# Substitutions in a minibinder against a bacterial SRPBCC family protein

The target is a bacterial SRPBCC family protein, or possibly one domain of it: MHIETDKVTVNKPAEEIFDYLADMNNFEQLLQNDKIEKVNTTADTCEFTIKGMAKIGLKTVERNRPEEIKIESFGKVPFNFEMNIHVKPAGDNTCEAYLTFDGKINPFMKMMVEKPMTNFLNMLAHKLAEIHNN

The starting binder has 70 residues: DADVEKAFKLLEELKELRKEKKESDGEEIEEIASRIRAATFAIVIFIDFNPDVSEEDKERMMRLLEEILN

A model of the two together, with the target as the first chain:
Amino acid sequence: MHIETDKVTVNKPAEEIFDYLADMNNFEQLLQNDKIEKVNTTADTCEFTIKGMAKIGLKTVERNRPEEIKIESFGKVPFNFEMNIHVKPAGDNTCEAYLTFDGKINPFMKMMVEKPMTNFLNMLAHKLAEIHNN
Amino acid sequence: DADVEKAFKLLEELKELRKEKKESDGEEIEEIASRIRAATFAIVIFIDFNPDVSEEDKERMMRLLEEILN
């Protein structure tokens, strides 16, 4: 299952947005949502629970400044996945950011999961722009 | 709705997986636990982030999920 989010415009330099996202302690702000609870972060990790008992662990595994952050699942996750953050300069003090997600999931569950997961990941991308454009 | 029917079928599968886990020991426990986590995630994401499902159906699914997991 492969998902690519909307590309969001952020009115900050790519390096600044990259450095914000490279510190996973900042994911707590991105994850402010009434469906998300028990957020616990370090600089390199983020754990949270989706309301209804789905626990997710994220771990940063590569930082390719300013263009790309590579993130992998960790812990007892529902399925193994990779999540990559992409940041591209878009002029002075402006960048374009989006998320890609690649998960190993069976075809039956893919049919149920792909749409709601795409909605969730798009909410995160738009939250990034919301935080930084105000 | 076909997606809602699939979600209820997955809830029934989750109920069977929980029963299988309680009856299992040894090497099978982790494989069954992995399947339980995947099914639970799929149901939770469907309930929480699918805007096309009625609030009534979401409430029914959440109640069933809580009963199965507790």

All structures here are predicted, and each outcome comes from comparing modelled interfaces rather than from measurement.

## Arg37Leu, Ala39Phe and Leu69Ile

What happens when the binder takes Arg37Leu and Ala39Phe in helix 2, with Leu69Ile near its C-terminus?

It is predicted to bind worse than the starting design, which remains the parent. Leu37 trades arginine's like-charge contact with target Lys76 for packing against target Val77 and Pro78. Phe39 finds no consistent partner, Ile69 keeps leucine's contact with target Met53, and binder Lys6 loses target Phe108. Removing an apparent repulsion is not enough to carry this combination.

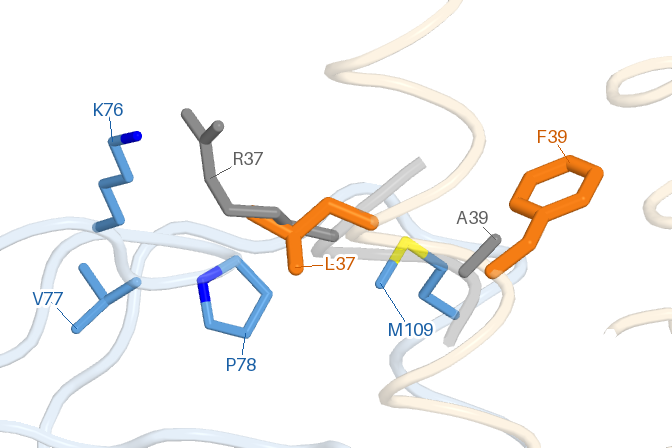
Arg37Leu and Ala39Phe, with old side chains in gray, new ones in orange, and target Lys76, Val77, Pro78 and Met109 in blue. Throughout, dashed lines are the polar contacts of just the one model drawn; some don't hold up in repeat predictions, and the text doesn't count them.

## Phe41Thr, Asp48Ser and Leu65Arg

How do Phe41Thr and Asp48Ser in helix 2 fare with Leu65Arg in helix 3?

They score below the parent. Phe41 reaches target Ala54, Ile56, Pro78, Phe79 and Met117, whereas threonine meets only Met53 and Pro78. Ser48 merely brushes target Lys35, against which aspartate rested, and Arg65 gains a hydrogen bond to the backbone of target Gly52. Withdrawing the ring from a hydrophobic pocket is a likely cost, though this round does not isolate it.

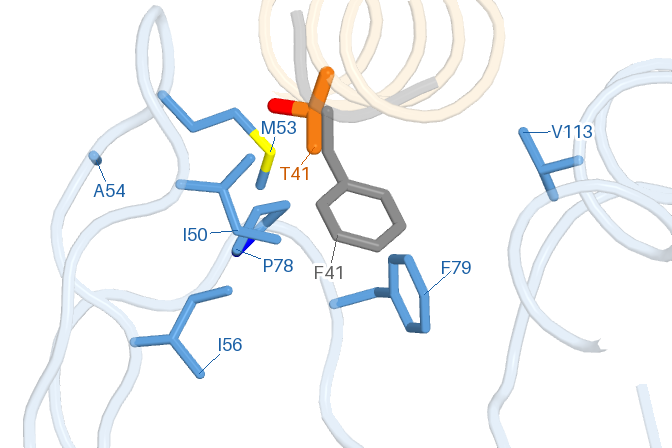
Phe41Thr among target Met53, Ala54, Ile56, Pro78 and Phe79.

## Arg37Lys, Phe49Trp and Asn50Phe

What follows from Arg37Lys and Phe49Trp in helix 2, plus Asn50Phe in the next loop?

The predicted loss is large. In the parent, Phe49 lies against target Lys35, Pro116, Phe120 and Met123, while Asn50 grazes target Lys115 and Pro116. The variant cannot be placed reliably on the target, so crowding by neighboring aromatic rings is only a guess.

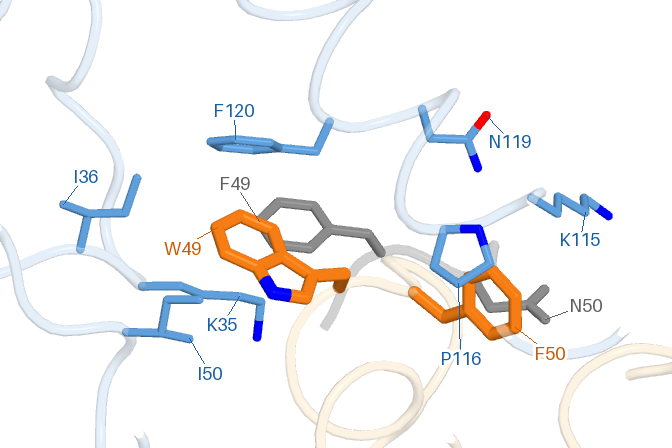
Phe49Trp and Asn50Phe near target Lys35, Lys115, Pro116 and Phe120.

## Ala38Glu, Asp48Leu and Asn50Glu

Do Ala38Glu and Asp48Leu in helix 2, joined by Asn50Glu in the loop, help or hurt?

They are expected to help, and this design becomes the parent. Where alanine touched only target Met109, Glu38 also reaches Ile105 and hydrogen-bonds to the backbone of Asn106. Leu48 keeps target Lys35 and adds Lys51, probably using the hydrocarbon stems of these lysines. Glu50 turns a glancing contact into a salt bridge with target Lys115. Any of the three could contribute.

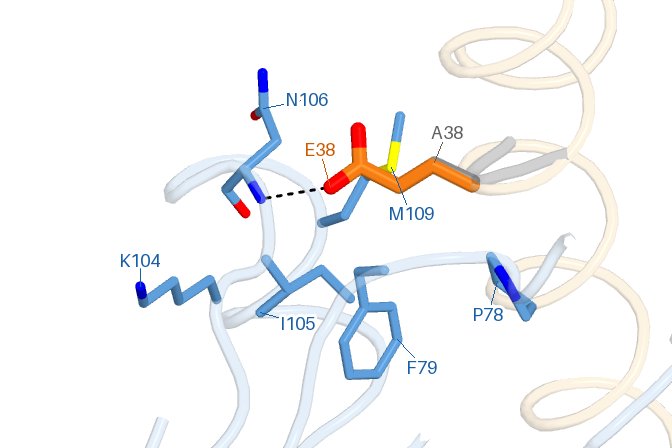
Ala38Glu beside target Ile105, Asn106 and Met109.

## Lys6Leu

What does Lys6Leu do by itself in helix 1?

Predicted binding stays about the same, and the parent is kept. The side chain switches from target Phe108 to Met112, perhaps exchanging one contact for another of similar value.

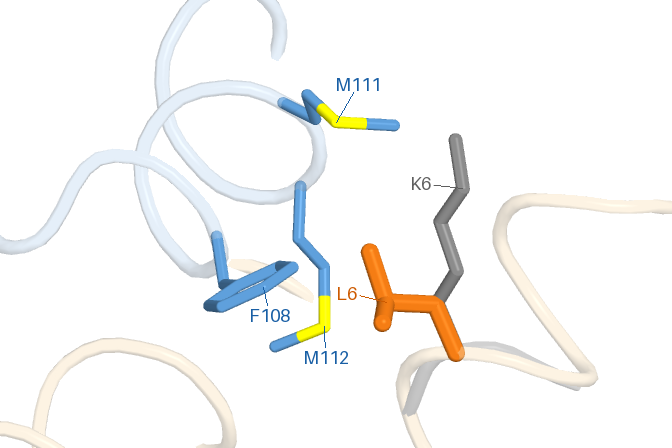
Lys6Leu with target Phe108, Met111 and Met112.

## Val44Leu

How does the complex respond to Val44Leu in helix 2?

This substitution is predicted to stabilize it and is carried forward. Valine touches target Ile50 and Met53, and leucine retains both while extending to Lys51. Nearby, binder Phe41 shifts from target Ala54 to Ile50. Since nothing else is substituted, the gain belongs to Leu44, whose longer nonpolar side chain probably fills the space more completely.

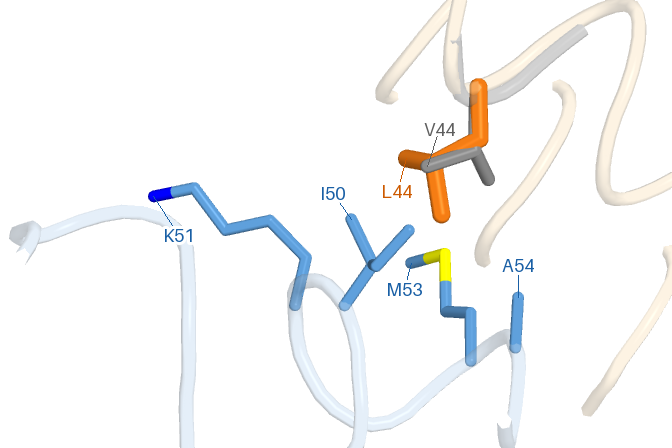
Val44Leu beside target Ile50, Lys51, Met53 and Ala54.

## Lys6Met, Ile43Val and Asn70Ser

What is the effect of Lys6Met in helix 1, Ile43Val in helix 2 and Asn70Ser at the C-terminus?

The design is predicted to bind better, and all three enter the parent. Met6 settles against target Met112, which lysine only skimmed in the preceding parent, and binder Ile45 gains target Val113 and Phe120. Position 43 still only grazes target Met112, and position 70 has no lasting contact. Methionine plausibly suits this nonpolar patch, but leucine reached the same partner without benefit, so Met6 cannot take the credit alone.

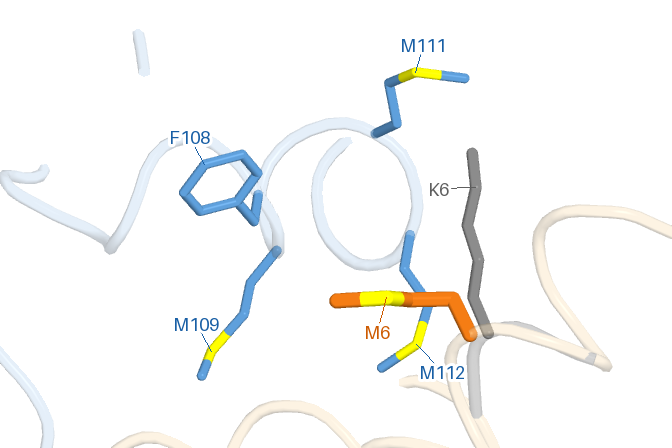
Lys6Met with target Phe108, Met109, Met111 and Met112.

## Asp3Gly, Glu23Lys and Glu55Gln

Where do Asp3Gly and Glu23Lys in helix 1, with Glu55Gln in helix 3, leave the design?

It scores about level with the parent, which stays. Glycine gives up most of Asp3's contact with target Met112, while positions 23 and 55 make no stable contact before or after. These acidic side chains seem to matter little to the interface.

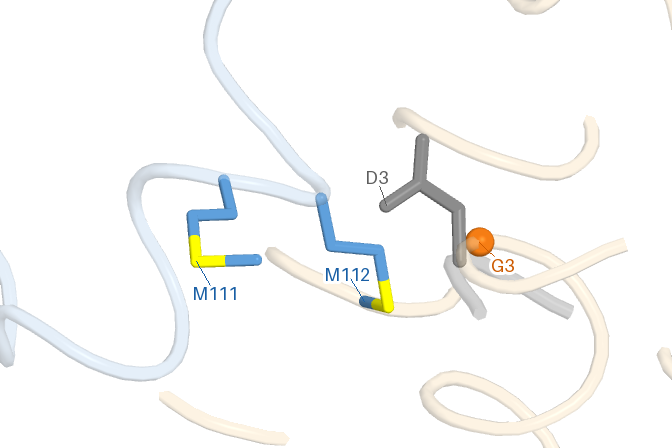
Asp3Gly near target Met111 and Met112.

## Glu38Gln

What comes of Glu38Gln, which swaps a carboxylate in helix 2 for an amide?

It is predicted to destabilize the complex. Glu38 lies against target Ile105, Asn106 and Met109 and hydrogen-bonds to the Asn106 backbone. Glutamine keeps Met109 and forms hydrogen bonds to target Asn106 and the Pro78 backbone, but loses the packing against Ile105 and Asn106. Binder Ile45 also loses target Phe120. The carboxylate probably fits this target loop better, as a strong acceptor for a backbone NH.

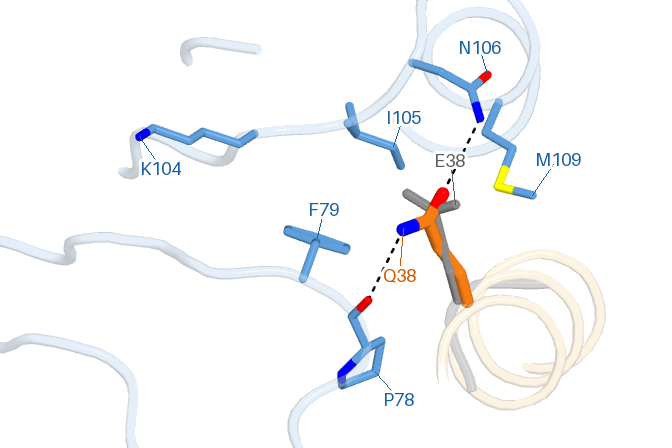
Glu38Gln among target Pro78, Ile105, Asn106 and Met109.

## Asp3Lys, Leu48Glu and Phe49Trp

How does Asp3Lys in helix 1 combine with Leu48Glu and Phe49Trp at the end of helix 2?

Predicted binding is essentially unchanged, so none is adopted. Lys3 makes looser contact with target Met112 than aspartate did, while Glu48 retains leucine's partners and adds a salt bridge to target Lys35. Trp49 keeps most of phenylalanine's contacts, losing target Met123 but gaining packing with Ile50 and Asn119. Tryptophan can apparently be accommodated here, although gains and losses may cancel.

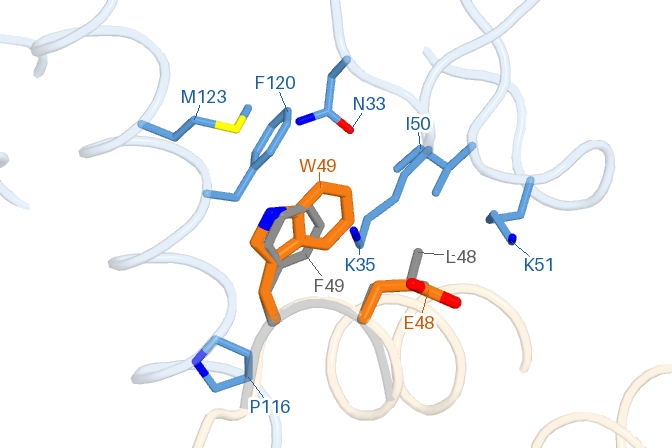
Phe49Trp and Leu48Glu with target Lys35, Ile50, Lys51, Phe120 and Met123.

## Phe41Val, Ile45Tyr and Glu50Gln

What happens with Phe41Val and Ile45Tyr in helix 2 and Glu50Gln in the loop?

The variant scores far below the parent. Its position on the target is uncertain, so only the old contacts offer clues. Phe41 fills its hydrophobic pocket, Ile45 meets target Val113, Pro116, Met117 and Phe120, and Glu50 pairs with target Lys115. Shrinking the first, enlarging the second and neutralizing the third could each do harm.

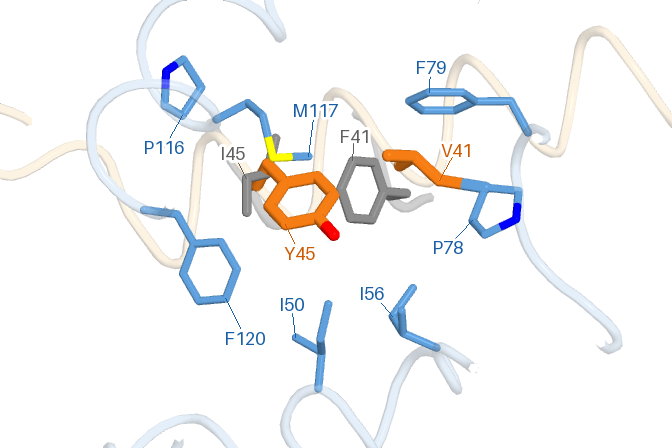
Phe41Val and Ile45Tyr amid target Ile56, Phe79, Pro116, Met117 and Phe120.

## Leu48Tyr, Phe49Val and Leu69Met

Are Leu48Tyr and Phe49Val in helix 2, with Leu69Met in the tail, expected to help or hurt?

They are expected to hurt badly. Tyr48 keeps target Lys35 but loses Lys51. Val49 still meets target Pro116 and Phe120, yet gives up Lys35, Met123 and the backbone hydrogen bond to Asn119. Met69 leaves target Met53, and binder Ile45 loses target Val113 and Met117. Packing thins in several places, so the missing ring at 49 is only one suspect.

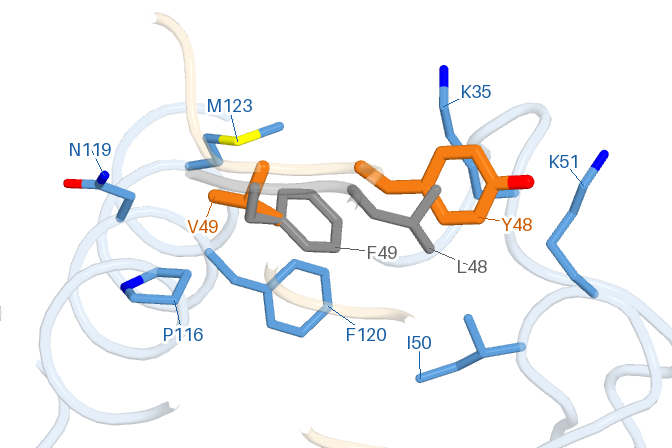
Phe49Val and Leu48Tyr near target Lys35, Lys51, Asn119, Phe120 and Met123.

## Arg35Lys, Glu38Pro and Leu48Glu

What do Arg35Lys, Glu38Pro and Leu48Glu, all in helix 2, do together?

They give a predicted loss. Binder position 35 has no regular partner either way, and Glu48 again pairs with target Lys35. Pro38 touches target Pro78 and Met109 but abandons Ile105 and Asn106, including the hydrogen bond. Binder Leu10 and Ile45 lose target Met109 and Phe120, respectively. Proline, which also tends to distort helices, is the likeliest cause.

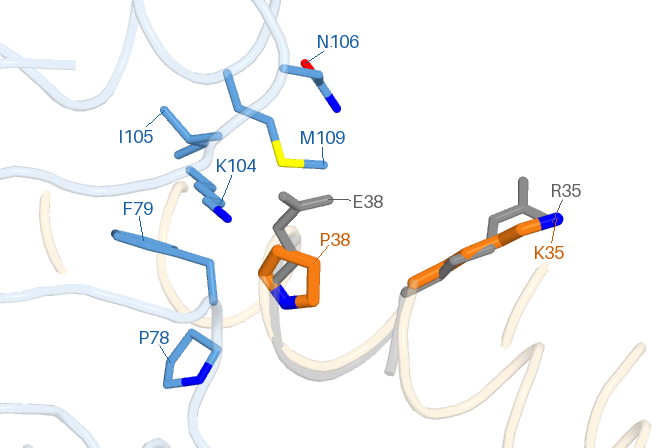
Glu38Pro and Arg35Lys with target Pro78, Ile105, Asn106 and Met109.

## Glu38Pro, Leu48Glu and Glu50Asp

How do Glu38Pro and Leu48Glu fare when their companion is Glu50Asp in the loop?

This design is also predicted to bind worse than the parent. Pro38 and Glu48 repeat their contacts from the previous round. The shorter Asp50 preserves the salt bridge to target Lys115 but loses glutamate's packing against Lys115 and Pro116. In both rounds, an added salt bridge at 48 fails to offset the other changes.

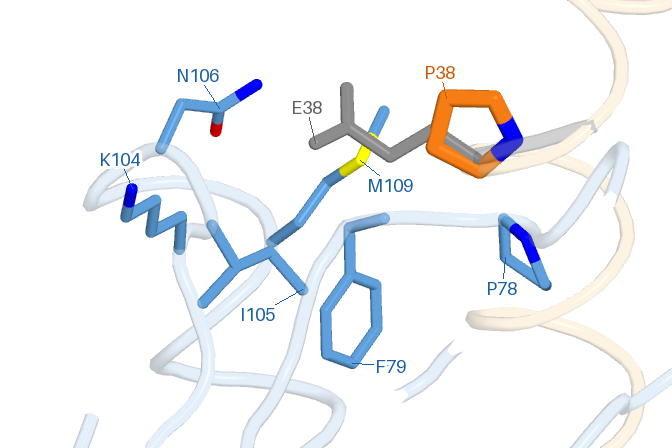
Glu38Pro beside target Pro78, Ile105, Asn106 and Met109.

## Ala39Ile, Phe46Val and Leu65Tyr

What results from Ala39Ile and Phe46Val in helix 2, with Leu65Tyr in helix 3?

They are predicted to destabilize the complex greatly. Ile39 still grazes target Met109, Val46 still meets target Met112, and Tyr65 loosens leucine's contact with target Met53. Elsewhere, binder Glu30 loses its salt bridge to target Lys76, and binder Glu38 its packing against target Ile105 and Asn106. The modest local changes hardly explain so large a loss, and the binder's helices may have shifted.

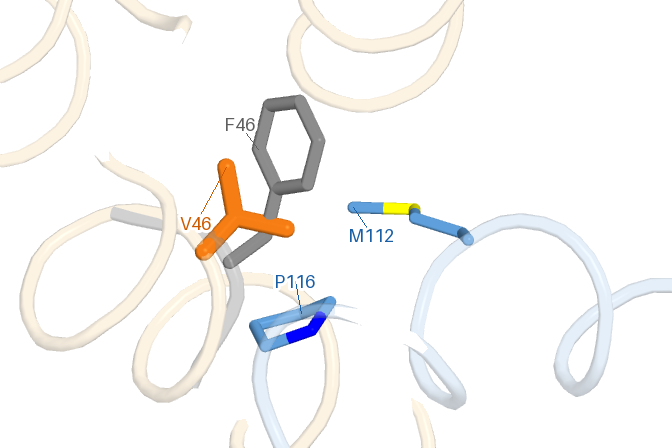
Phe46Val near target Met112 and Pro116.

## Glu50Phe

What does Glu50Phe do alone in the loop after helix 2?

It scores below the parent. The ring preserves packing against target Lys115 and Pro116 but cannot form the salt bridge. Binder Met6 gains target Met111, while binder Ile45 loses target Phe120. The result suggests that charge contributes something here that nonpolar bulk does not replace.

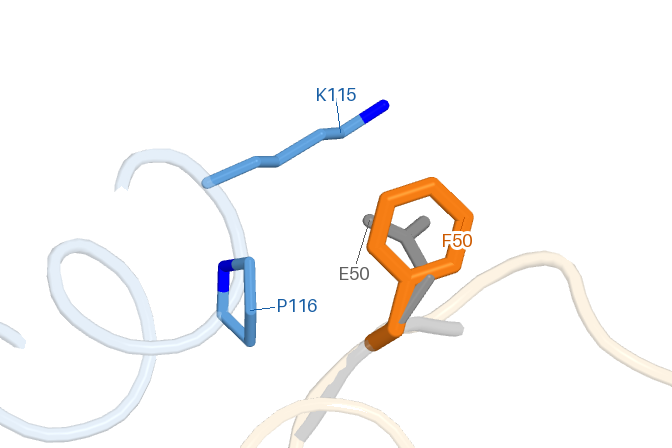
Glu50Phe beside target Lys115 and Pro116.

## Ala7Leu

How does the design respond to Ala7Leu in helix 1?

It is predicted to bind far worse. Leucine presses against target Met112, which alanine scarcely reached, but binder Ile45 loses target Val113 and Phe120. The added bulk may act as a wedge, making a local contact while lifting helix 2 out of its best position.

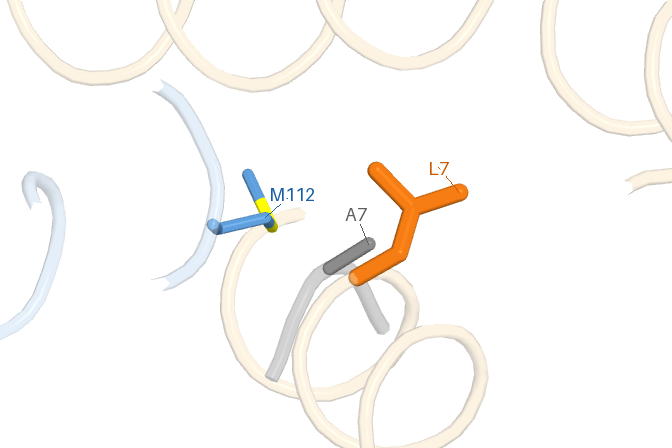
Ala7Leu next to target Met112.

## Pro51Asp

What is the effect of Pro51Asp in the loop after helix 2?

There is little predicted change, and the parent stands. Proline rests against target Lys115, whereas aspartate only brushes Lys115 and Asn119. Binder Glu50 and Asp52 already pair with that lysine in the parent, which may leave little for another acid to add.

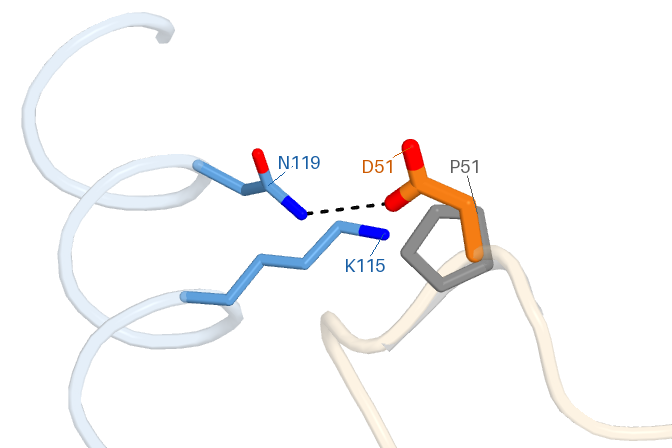
Pro51Asp near target Lys115 and Asn119.

## The design with Lys6Met, Ala38Glu, Ile43Val, Val44Leu, Asp48Leu, Asn50Glu and Asn70Ser

The best design overall carries these seven substitutions. It is predicted to bind far better than the starting binder, and its interface is modelled with confidence.

Its sequence is: DADVEMAFKLLEELKELRKEKKESDGEEIEEIASRIREATFAVLIFILFEPDVSEEDKERMMRLLEEILS

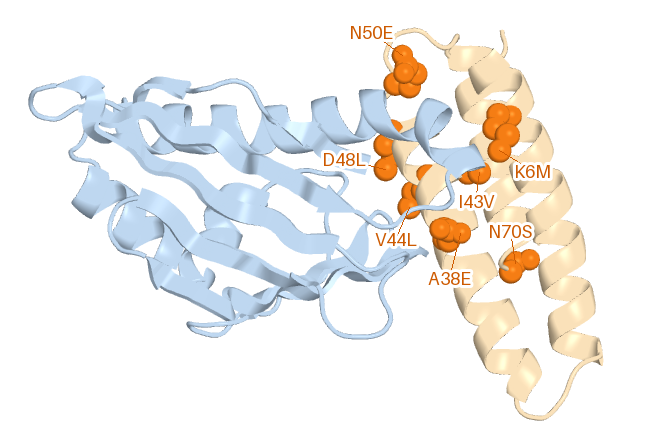
The whole final complex, with the target in pale blue, the binder in pale orange and side chains that differ from the start as orange spheres.

The predictions favor a hydrophobic face on binder helix 2. Phe41 occupies the pocket formed by target Ile50, Ile56, Pro78, Phe79 and Met117, while Ile45 and Phe49 cover the target helix around Pro116 and Phe120. Leucine is preferred to valine at 44, beside target Ile50, Lys51 and Met53. Leu48 lies along target Lys35 and Lys51, and glutamate there with tryptophan at 49 is tolerated in one combination. On the flanks, binder Met6, Leu10 and Phe46 meet target Met112, and binder Met62, Leu65 and Leu69 surround target Met53.

Around this core, the predictions favor glutamate at 38, for the backbone of target Asn106, and at 50, for target Lys115. Single substitutions support both choices. They also favor keeping position 7 small. Proline at 38 and smaller side chains at 41, 46 or 49 look best avoided, though these appear only in combinations. A new contact or salt bridge is worth little in these models if it comes at the expense of helix 2's existing fit.